# Side-chain changes in a minibinder against a Nocardioides DUF695 protein

A binder to this site on the DUF695 domain-containing protein from Nocardioides must cover an aromatic and aliphatic surface beside a helix, hydrogen-bond to an exposed strand edge, and accommodate a polar, partly acidic rim. The 66-residue starting design meets the site mainly with its first helix and a strand near its C-terminus. None of these binders has been made or assayed; all structures and outcomes are computed.

Target sequence: MTAKTPYAPVLRTQADVEAAWRHLINPLGWPEPRLWFMFIGRDGVPFPQLGQIEEMPAEIDAEGSENVATMMGQLVGDMGFDRVAFLLCRPGGGSPGASDRRNAAELYAACRAAPVPVEVIHLATDKDFWPMPMDMVSTEVA

Starting binder: MTREEVIEAFREYLKKSREIYEEIRKNKDDEEAVERLEEKLEEVFESFGEKMKKYNYKLRIVKFDI

Modelled complex:
């Protein structure tokens, strides 16, 4: 018998996804921007390994977001996952600002274009987690 | 590494690790078997990490059970 029960929550709602990030990602405190991602299976259970891209630029450009989305789309398809969830991480505090919303919008757009099914994107600052649903970050500027 | 090479390496890693997790689940009551499978999983994890580091790639994997 292993000493730990595997963490295998069923992620159905935005609140479920946020709780998963809070459970998996601690302590907070970022030396530079990072992007975490989690593959969610068809049963709603996350694959038990997270991906992390370190040293992300402060502003994610179209090429970078397209590269991430292409990779996620191919892996989701090839592995039979249902969707991917992203956590944008950056130093500092506060709720999502303009830069955070722009980065999330860029990822949403790239995932839509790929396509790849994407869960609500979250922000992790040095202090807390914040959801960034598509409605919050959508812009007419394309 | 090209984008295609990174994706292929990651795909192979995910396939291997999922197979090992499935075998661990099947053998959960056999602690010796689980230990061997966890060692295999660690080898797969380290091999992928070494490849990413060798090519100075920023992608990392973090296991849940930590």
């Amino acid at each position: 018998m292993t000493a730990k029960t595997p963490y295998a929550p069923v992620l159905r709602t935005q609140a479920d996804v946020e709780a998963a990030w809070r459970h998996l990602i601690n302590p907070l405190g970022w030396p530079e921007p990072r992007l975490w991602f989690m593959f969610i299976g068809r049963d709603g259970v996350p694959f038990p390994q997270l991906g992390q891209i370190e040293e992300m630029p402060a502003e994610i450009d179209a090429e970078g977001s397209e590269n991430v989305a292409t990779m996620m789309g191919q892996l989701v398809g090839d592995m039979g996952f249902d969707r991917v969830a992203f956590l944008l991480c950056r130093p500092g505090g506060g709720s999502p600002g303009a830069s955070d919303r722009r980065n999330a919008a860029e990822l949403y757009a790239a995932c839509r274009a790929a396509p790849v099914p994407v869960e609500v994107i979250h922000l992790a600052t040095d202090k807390d987690f914040w959801p960034m649903p598509m409605d919050m970050v959508s812009t007419e500027v394309a | 590494m090209t984008r295609e090479e990174v994706i292929e390496a990651f795909r192979e890693y995910l396939k291997k690790s999922r197979e090992i997790y499935e075998e661990i689940r099947k053998n959960k009551d056999d602690e010796e078997a689980v230990e061997r499978l966890e060692e295999k999983l660690e080898e797969v994890f380290e091999s992928f990490g070494e490849k990413m580091k060798k090519y100075n790639y920023k992608l990392r994997i973090v296991k849940f059970d930590i």

All changes are in the binder. Each candidate is built from and compared with the parent sequence, the best design so far, and its changes carry forward only where stated.

1. Provided p.Leu14Ile/p.Arg18Met/p.Lys63Val is present, the binder's hold is predicted to loosen greatly. Ile14 stays among the target's hydrophobic residues but trades Phe39 for Phe81. Met18 still touches target Phe47 and Met79 but cannot donate arginine's hydrogen bond to the Met79 backbone, while Val63 meets target Gln49. Either helix change could contribute to the loss.

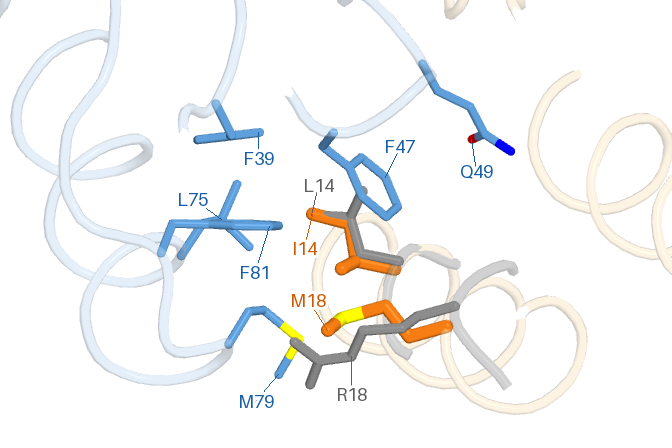
The p.Leu14Ile/p.Arg18Met changes, with old side chains gray, new ones orange, and target residues including Phe39, Phe47 and Met79 blue. These views use one predicted model apiece and draw its polar contacts as dashes; the text counts only contacts that most of the models share.

2. Variant p.Leu14Arg/p.Lys28Tyr/p.Leu59Glu is modelled as a severely compromised binder. No reliable bound arrangement emerges. In the parent, Leu14 lies among hydrophobic target residues, Leu59 rests against target Phe37, and Lys28 makes no steady contact. The cost of burying charge at the leucine positions is a plausible cause.

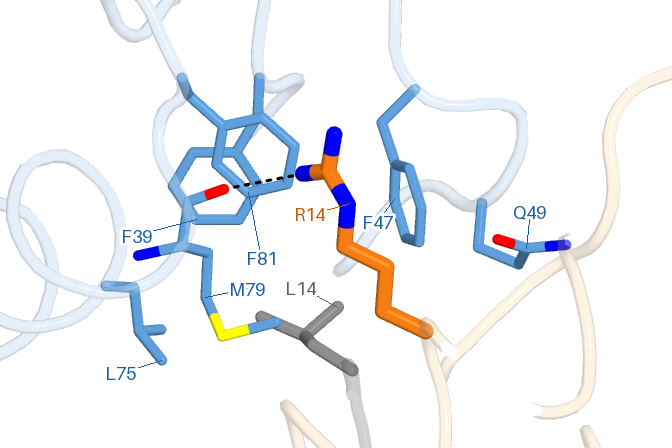
The p.Leu14Arg change with target Phe39, Phe47, Leu75 and Met79.

3. With p.Ile7Leu/p.Leu14Val/p.Arg60Gln, the binder is predicted to underperform the parent sequence by a wide margin. Its placement is too uncertain to assign contacts. Valine may underfill the space Leu14 occupies, and glutamine cannot reproduce the Arg60 salt bridge to target Glu54. Leu7 also reshapes a side chain that meets target Met71 and Gln74 in the parent.

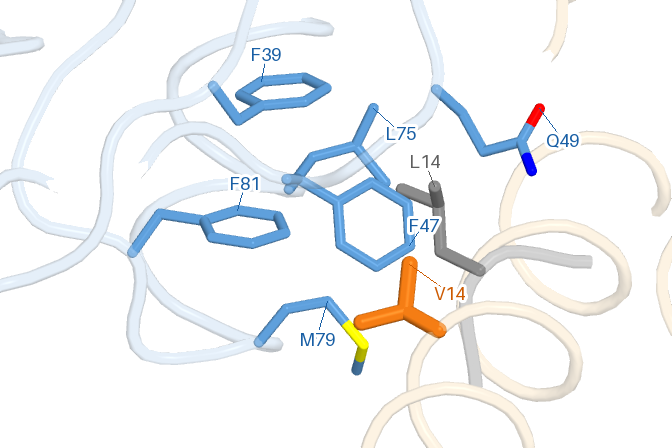
The p.Leu14Val change with target Phe39, Phe47, Leu75 and Met79.

4. Against the parent sequence, p.Ile7Thr/p.Arg11Gln/p.Arg60Ile gives much weaker predicted binding. The salt bridges from Arg11 to target Asp78 and from Arg60 to target Glu54 disappear, although Ile60 keeps the backbone hydrogen bond to target Gln52. Thr7 brings a hydroxyl near target Met71 and Leu75. Lost charge pairing may matter, but its share is not isolated.

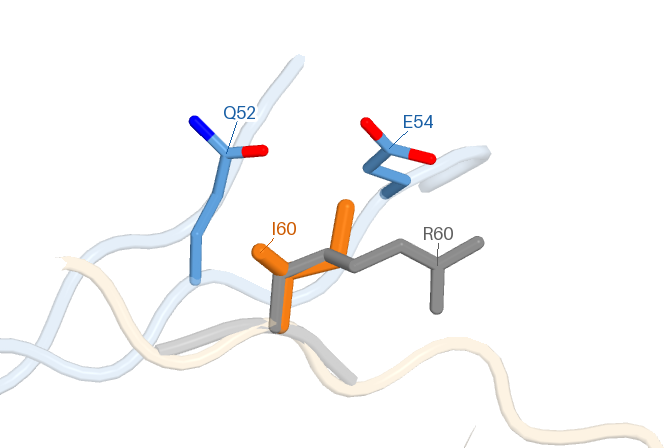
The p.Arg60Ile change with target Gln52 and Glu54.

5. The predicted effect of p.Glu8Asp/p.Ser17Thr/p.Val62Phe is stronger binding. Phe62 keeps valine's contact with target Trp36 and its backbone pairing with target Leu50, and also reaches target Gln52. Thr17 loses serine's hydrogen bond to target Gln49, and position 8 stays off the interface. The larger ring may cover the target's sheet better, but the gain belongs to the set, which enters the parent sequence.

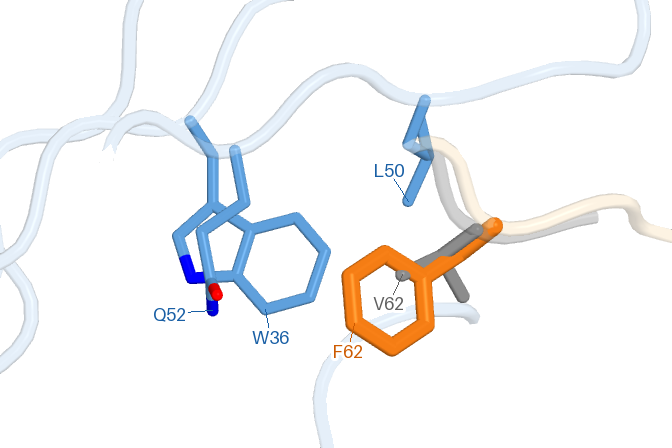
The p.Val62Phe change with target Trp36, Leu50 and Gln52.

6. Provided p.Leu14Phe/p.Arg60Gln/p.Lys63Glu is present, the hold is expected to loosen sharply. The complex cannot be modelled with confidence. Phe14 may crowd the hydrophobic patch, Gln60 removes the charge that pairs with target Glu54, and Glu63 reverses a charge at the fringe of the interface.

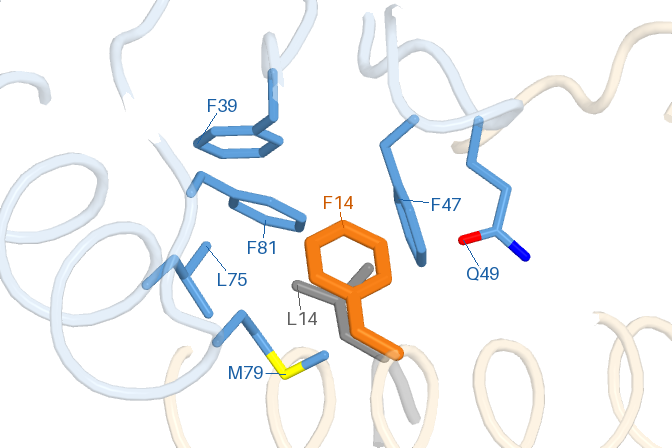
The p.Leu14Phe change with target Phe39, Phe47, Leu75 and Met79.

7. Variant p.Tyr13Ala behaves as an improved binder in the prediction. Tyr13 lies against target Gln49 and hydrogen-bonds to it, whereas alanine only grazes it. Binder Tyr21 also loses its bond to Gln49, but binder Leu14 gains target Phe39 and Gln49, and binder Ile7 gains target Leu75. Removing the ring may let the helix settle onto the hydrophobic surface. Ala13 carries forward.

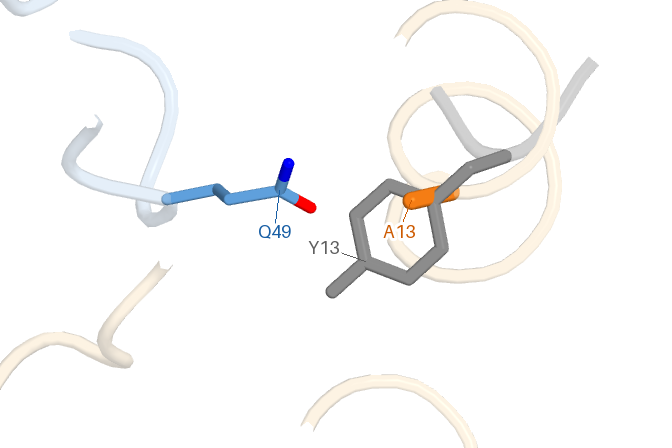
The p.Tyr13Ala change with target Gln49.

8. With p.Arg18Ala/p.Lys28Glu/p.Lys58Leu, predicted binding falls far below that of the parent sequence. Ala18 touches target Phe47 but no longer reaches Met79 or its backbone. Leu58 preserves the backbone bond to target Glu54 but gives up a salt bridge to target Glu55. Position 28 has no steady contact, so these lost interactions are the likelier causes.

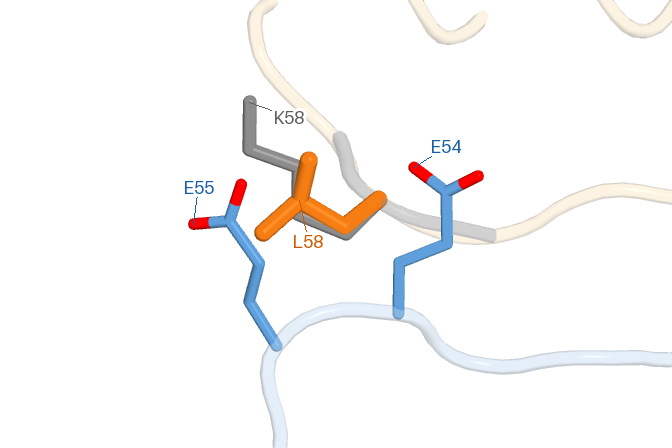
The p.Lys58Leu change with target Glu54 and Glu55.

9. Relative to the parent sequence, p.Glu4Gln/p.Leu14Lys/p.Arg60Leu is computed to bind far more weakly. No dependable binding geometry results. Lys14 would put a charge among target Phe39, Phe47 and Leu75, and Leu60 cannot form the salt bridge to target Glu54. The replaced Glu4 only skims target Gln74.

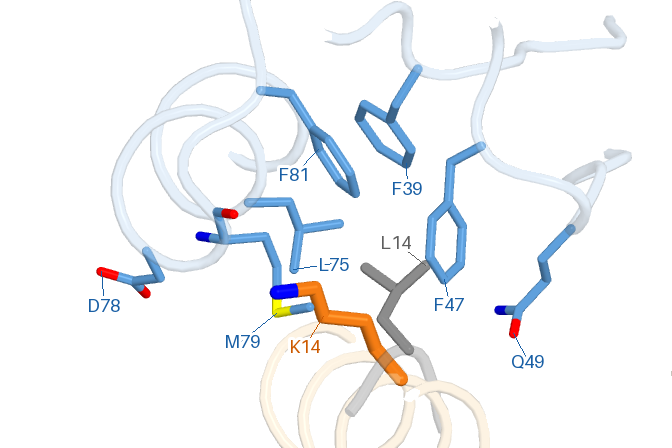
The p.Leu14Lys change, overlaid on the parent's pose, with target Phe39, Phe47, Leu75 and Asp78.

10. The expected effect of p.Arg18Glu/p.Phe45Tyr/p.Leu59Phe is much weaker binding. Tyr45 gains a hydrogen bond to target Gln49, and Phe59 adds target Ile53 to leucine's contacts. However, Glu18 loses target Met79 and its backbone bond, and binder Leu14 loses target Phe39 and Phe81. The additions apparently cannot offset a less well seated helix.

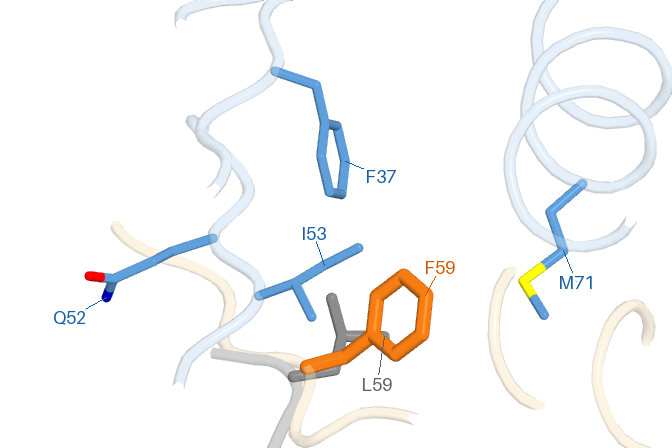
The p.Leu59Phe change with target Phe37, Ile53 and Met71.

11. Provided p.Leu14Phe is present, here alone, the modelled hold loosens greatly. The ring keeps most of leucine's partners but loses target Leu75, as does binder Ile7, and binder Leu59 loses target Met71. Hydrophobicity is thus insufficient at position 14; the broad, flat ring probably fits poorly and disturbs the surrounding packing.

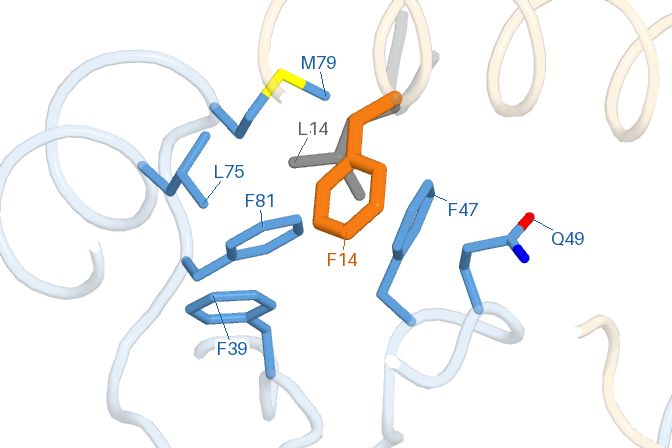
The p.Leu14Phe change with target Phe47, Leu75, Met79 and Phe81.

12. Variant p.Ile7Val is predicted to bind about as well as the parent sequence. Valine retains the contacts with target Met71, Gln74 and Leu75, suggesting that isoleucine's extra carbon adds little. Ile7 stays.

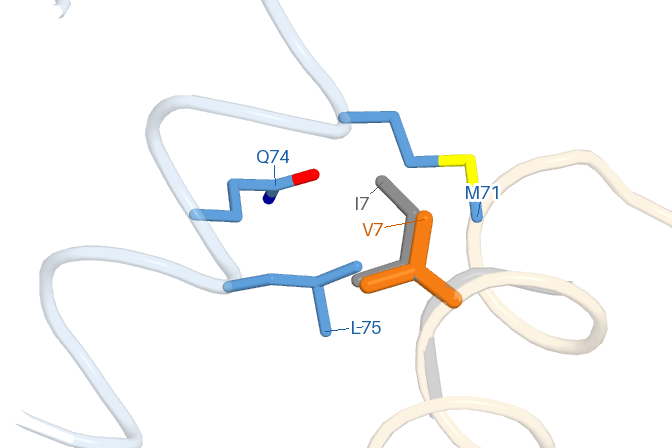
The p.Ile7Val change with target Met71, Gln74 and Leu75.

13. With p.Asp65Ser, the binder is expected to perform much like the parent sequence. Aspartate brushes target Pro6 and Tyr7, and serine brushes target Tyr7 and His23. Neither engages firmly, and the change is not kept.

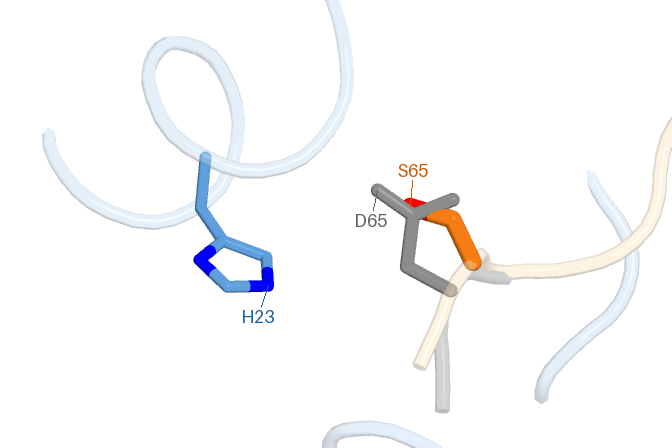
The p.Asp65Ser change with target His23.

14. Against the parent sequence, p.Glu4Gln/p.Tyr57Val/p.Asp65Pro gives stronger predicted binding. Marginal positions now engage: Gln4 hydrogen-bonds to target Gln74, while Pro65 rests against target Leu24 and forms a backbone hydrogen bond with target Tyr7. Proline may also stiffen the binder's tail. Position 57 has no steady contact before or after. The changes carry forward together, their separate effects unresolved.

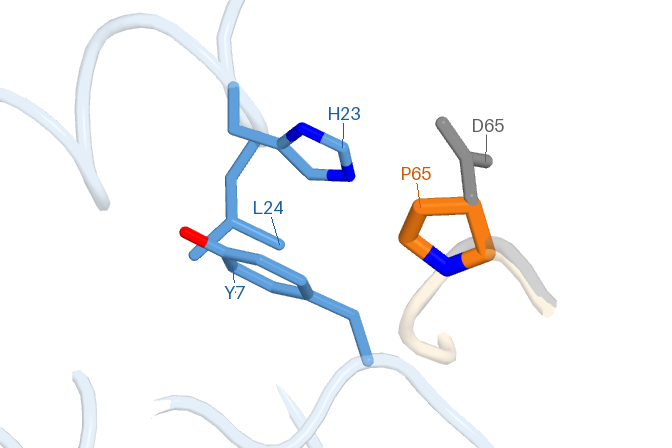
The p.Asp65Pro change with target Tyr7, His23 and Leu24.

15. The predicted effect of p.Arg3Leu/p.Phe45Gln/p.Phe64Pro is weaker binding. Phe64 spans target Tyr7, Leu24 and Pro46 through Leu50. Proline touches only Pro48 and, lacking an amide hydrogen, cannot donate a backbone bond to it. Leu3 loses the hydrogen bond to target Asn67, Gln45 leaves target Gln49, and the binder shifts. Losing the Phe64 ring is a plausible but unisolated cause.

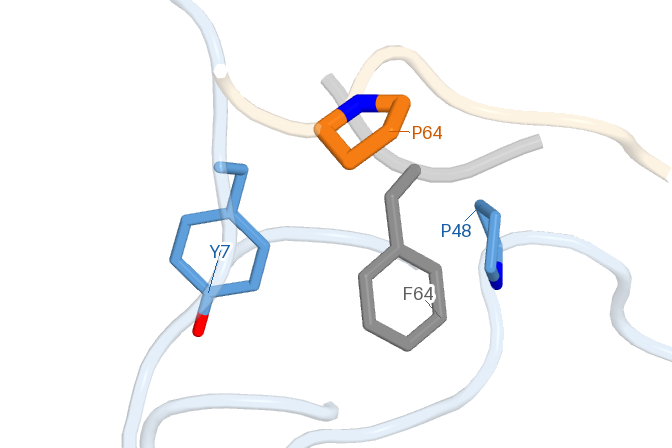
The p.Phe64Pro change, with the parent overlaid on the new pose, beside target Tyr7 and Pro48.

16. Provided p.Asp29Glu is present, the predicted hold stays about the same. This loop position keeps its charge and makes no steady target contact with either residue. Asp29 stays.

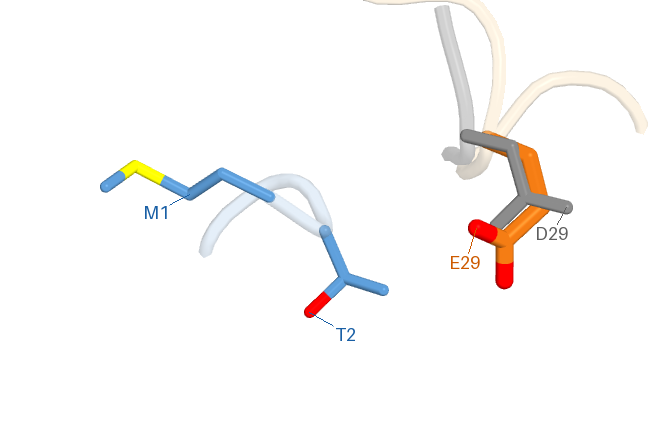
The p.Asp29Glu change with target Met1 and Thr2.

The best design is candidate 14, which carries p.Glu4Gln/p.Glu8Asp/p.Tyr13Ala/p.Ser17Thr/p.Tyr57Val/p.Val62Phe/p.Asp65Pro. It is predicted to bind far better than the starting design, with a confidently modelled interface.

Final binder: MTRQEVIDAFREALKKTREIYEEIRKNKDDEEAVERLEEKLEEVFESFGEKMKKYNVKLRIFKFPI

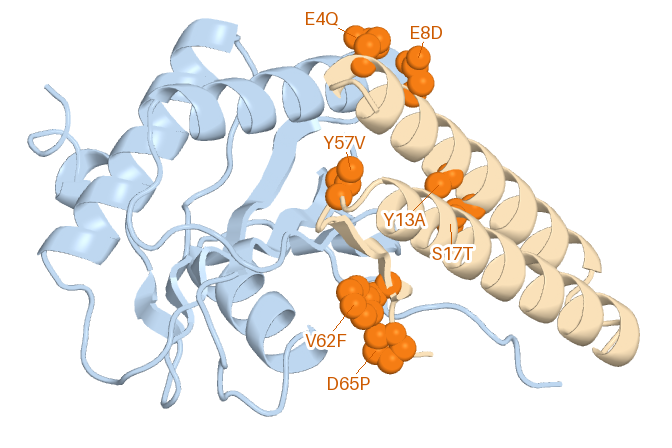
The final complex, with the target pale blue, the binder pale orange, and side chains that differ from the start as orange spheres.

The predictions favor a binder helix that lays Ile7, Phe10 and Leu14 across the target's hydrophobic surface. Position 14 appears to need leucine: phenylalanine alone is strongly unfavorable, and isoleucine, valine, arginine and lysine each occur in poorly faring combinations. Position 7 accepts valine, and position 13 does better with alanine than tyrosine.

Around this core, the predictions favor keeping binder Arg11, Lys58 and Arg60 opposite target Asp78, Glu55 and Glu54, and binder Arg18 at the target Met79 backbone, although these residues are only replaced alongside other changes. The favored strand pairs with target Leu50 and Gln52 and presents Leu59 and the aromatic Phe62 and Phe64, followed by Pro65. The models argue against charge or extra bulk at position 14, removal of the basic rim residues, and proline at position 64, where both ring and backbone engage the target.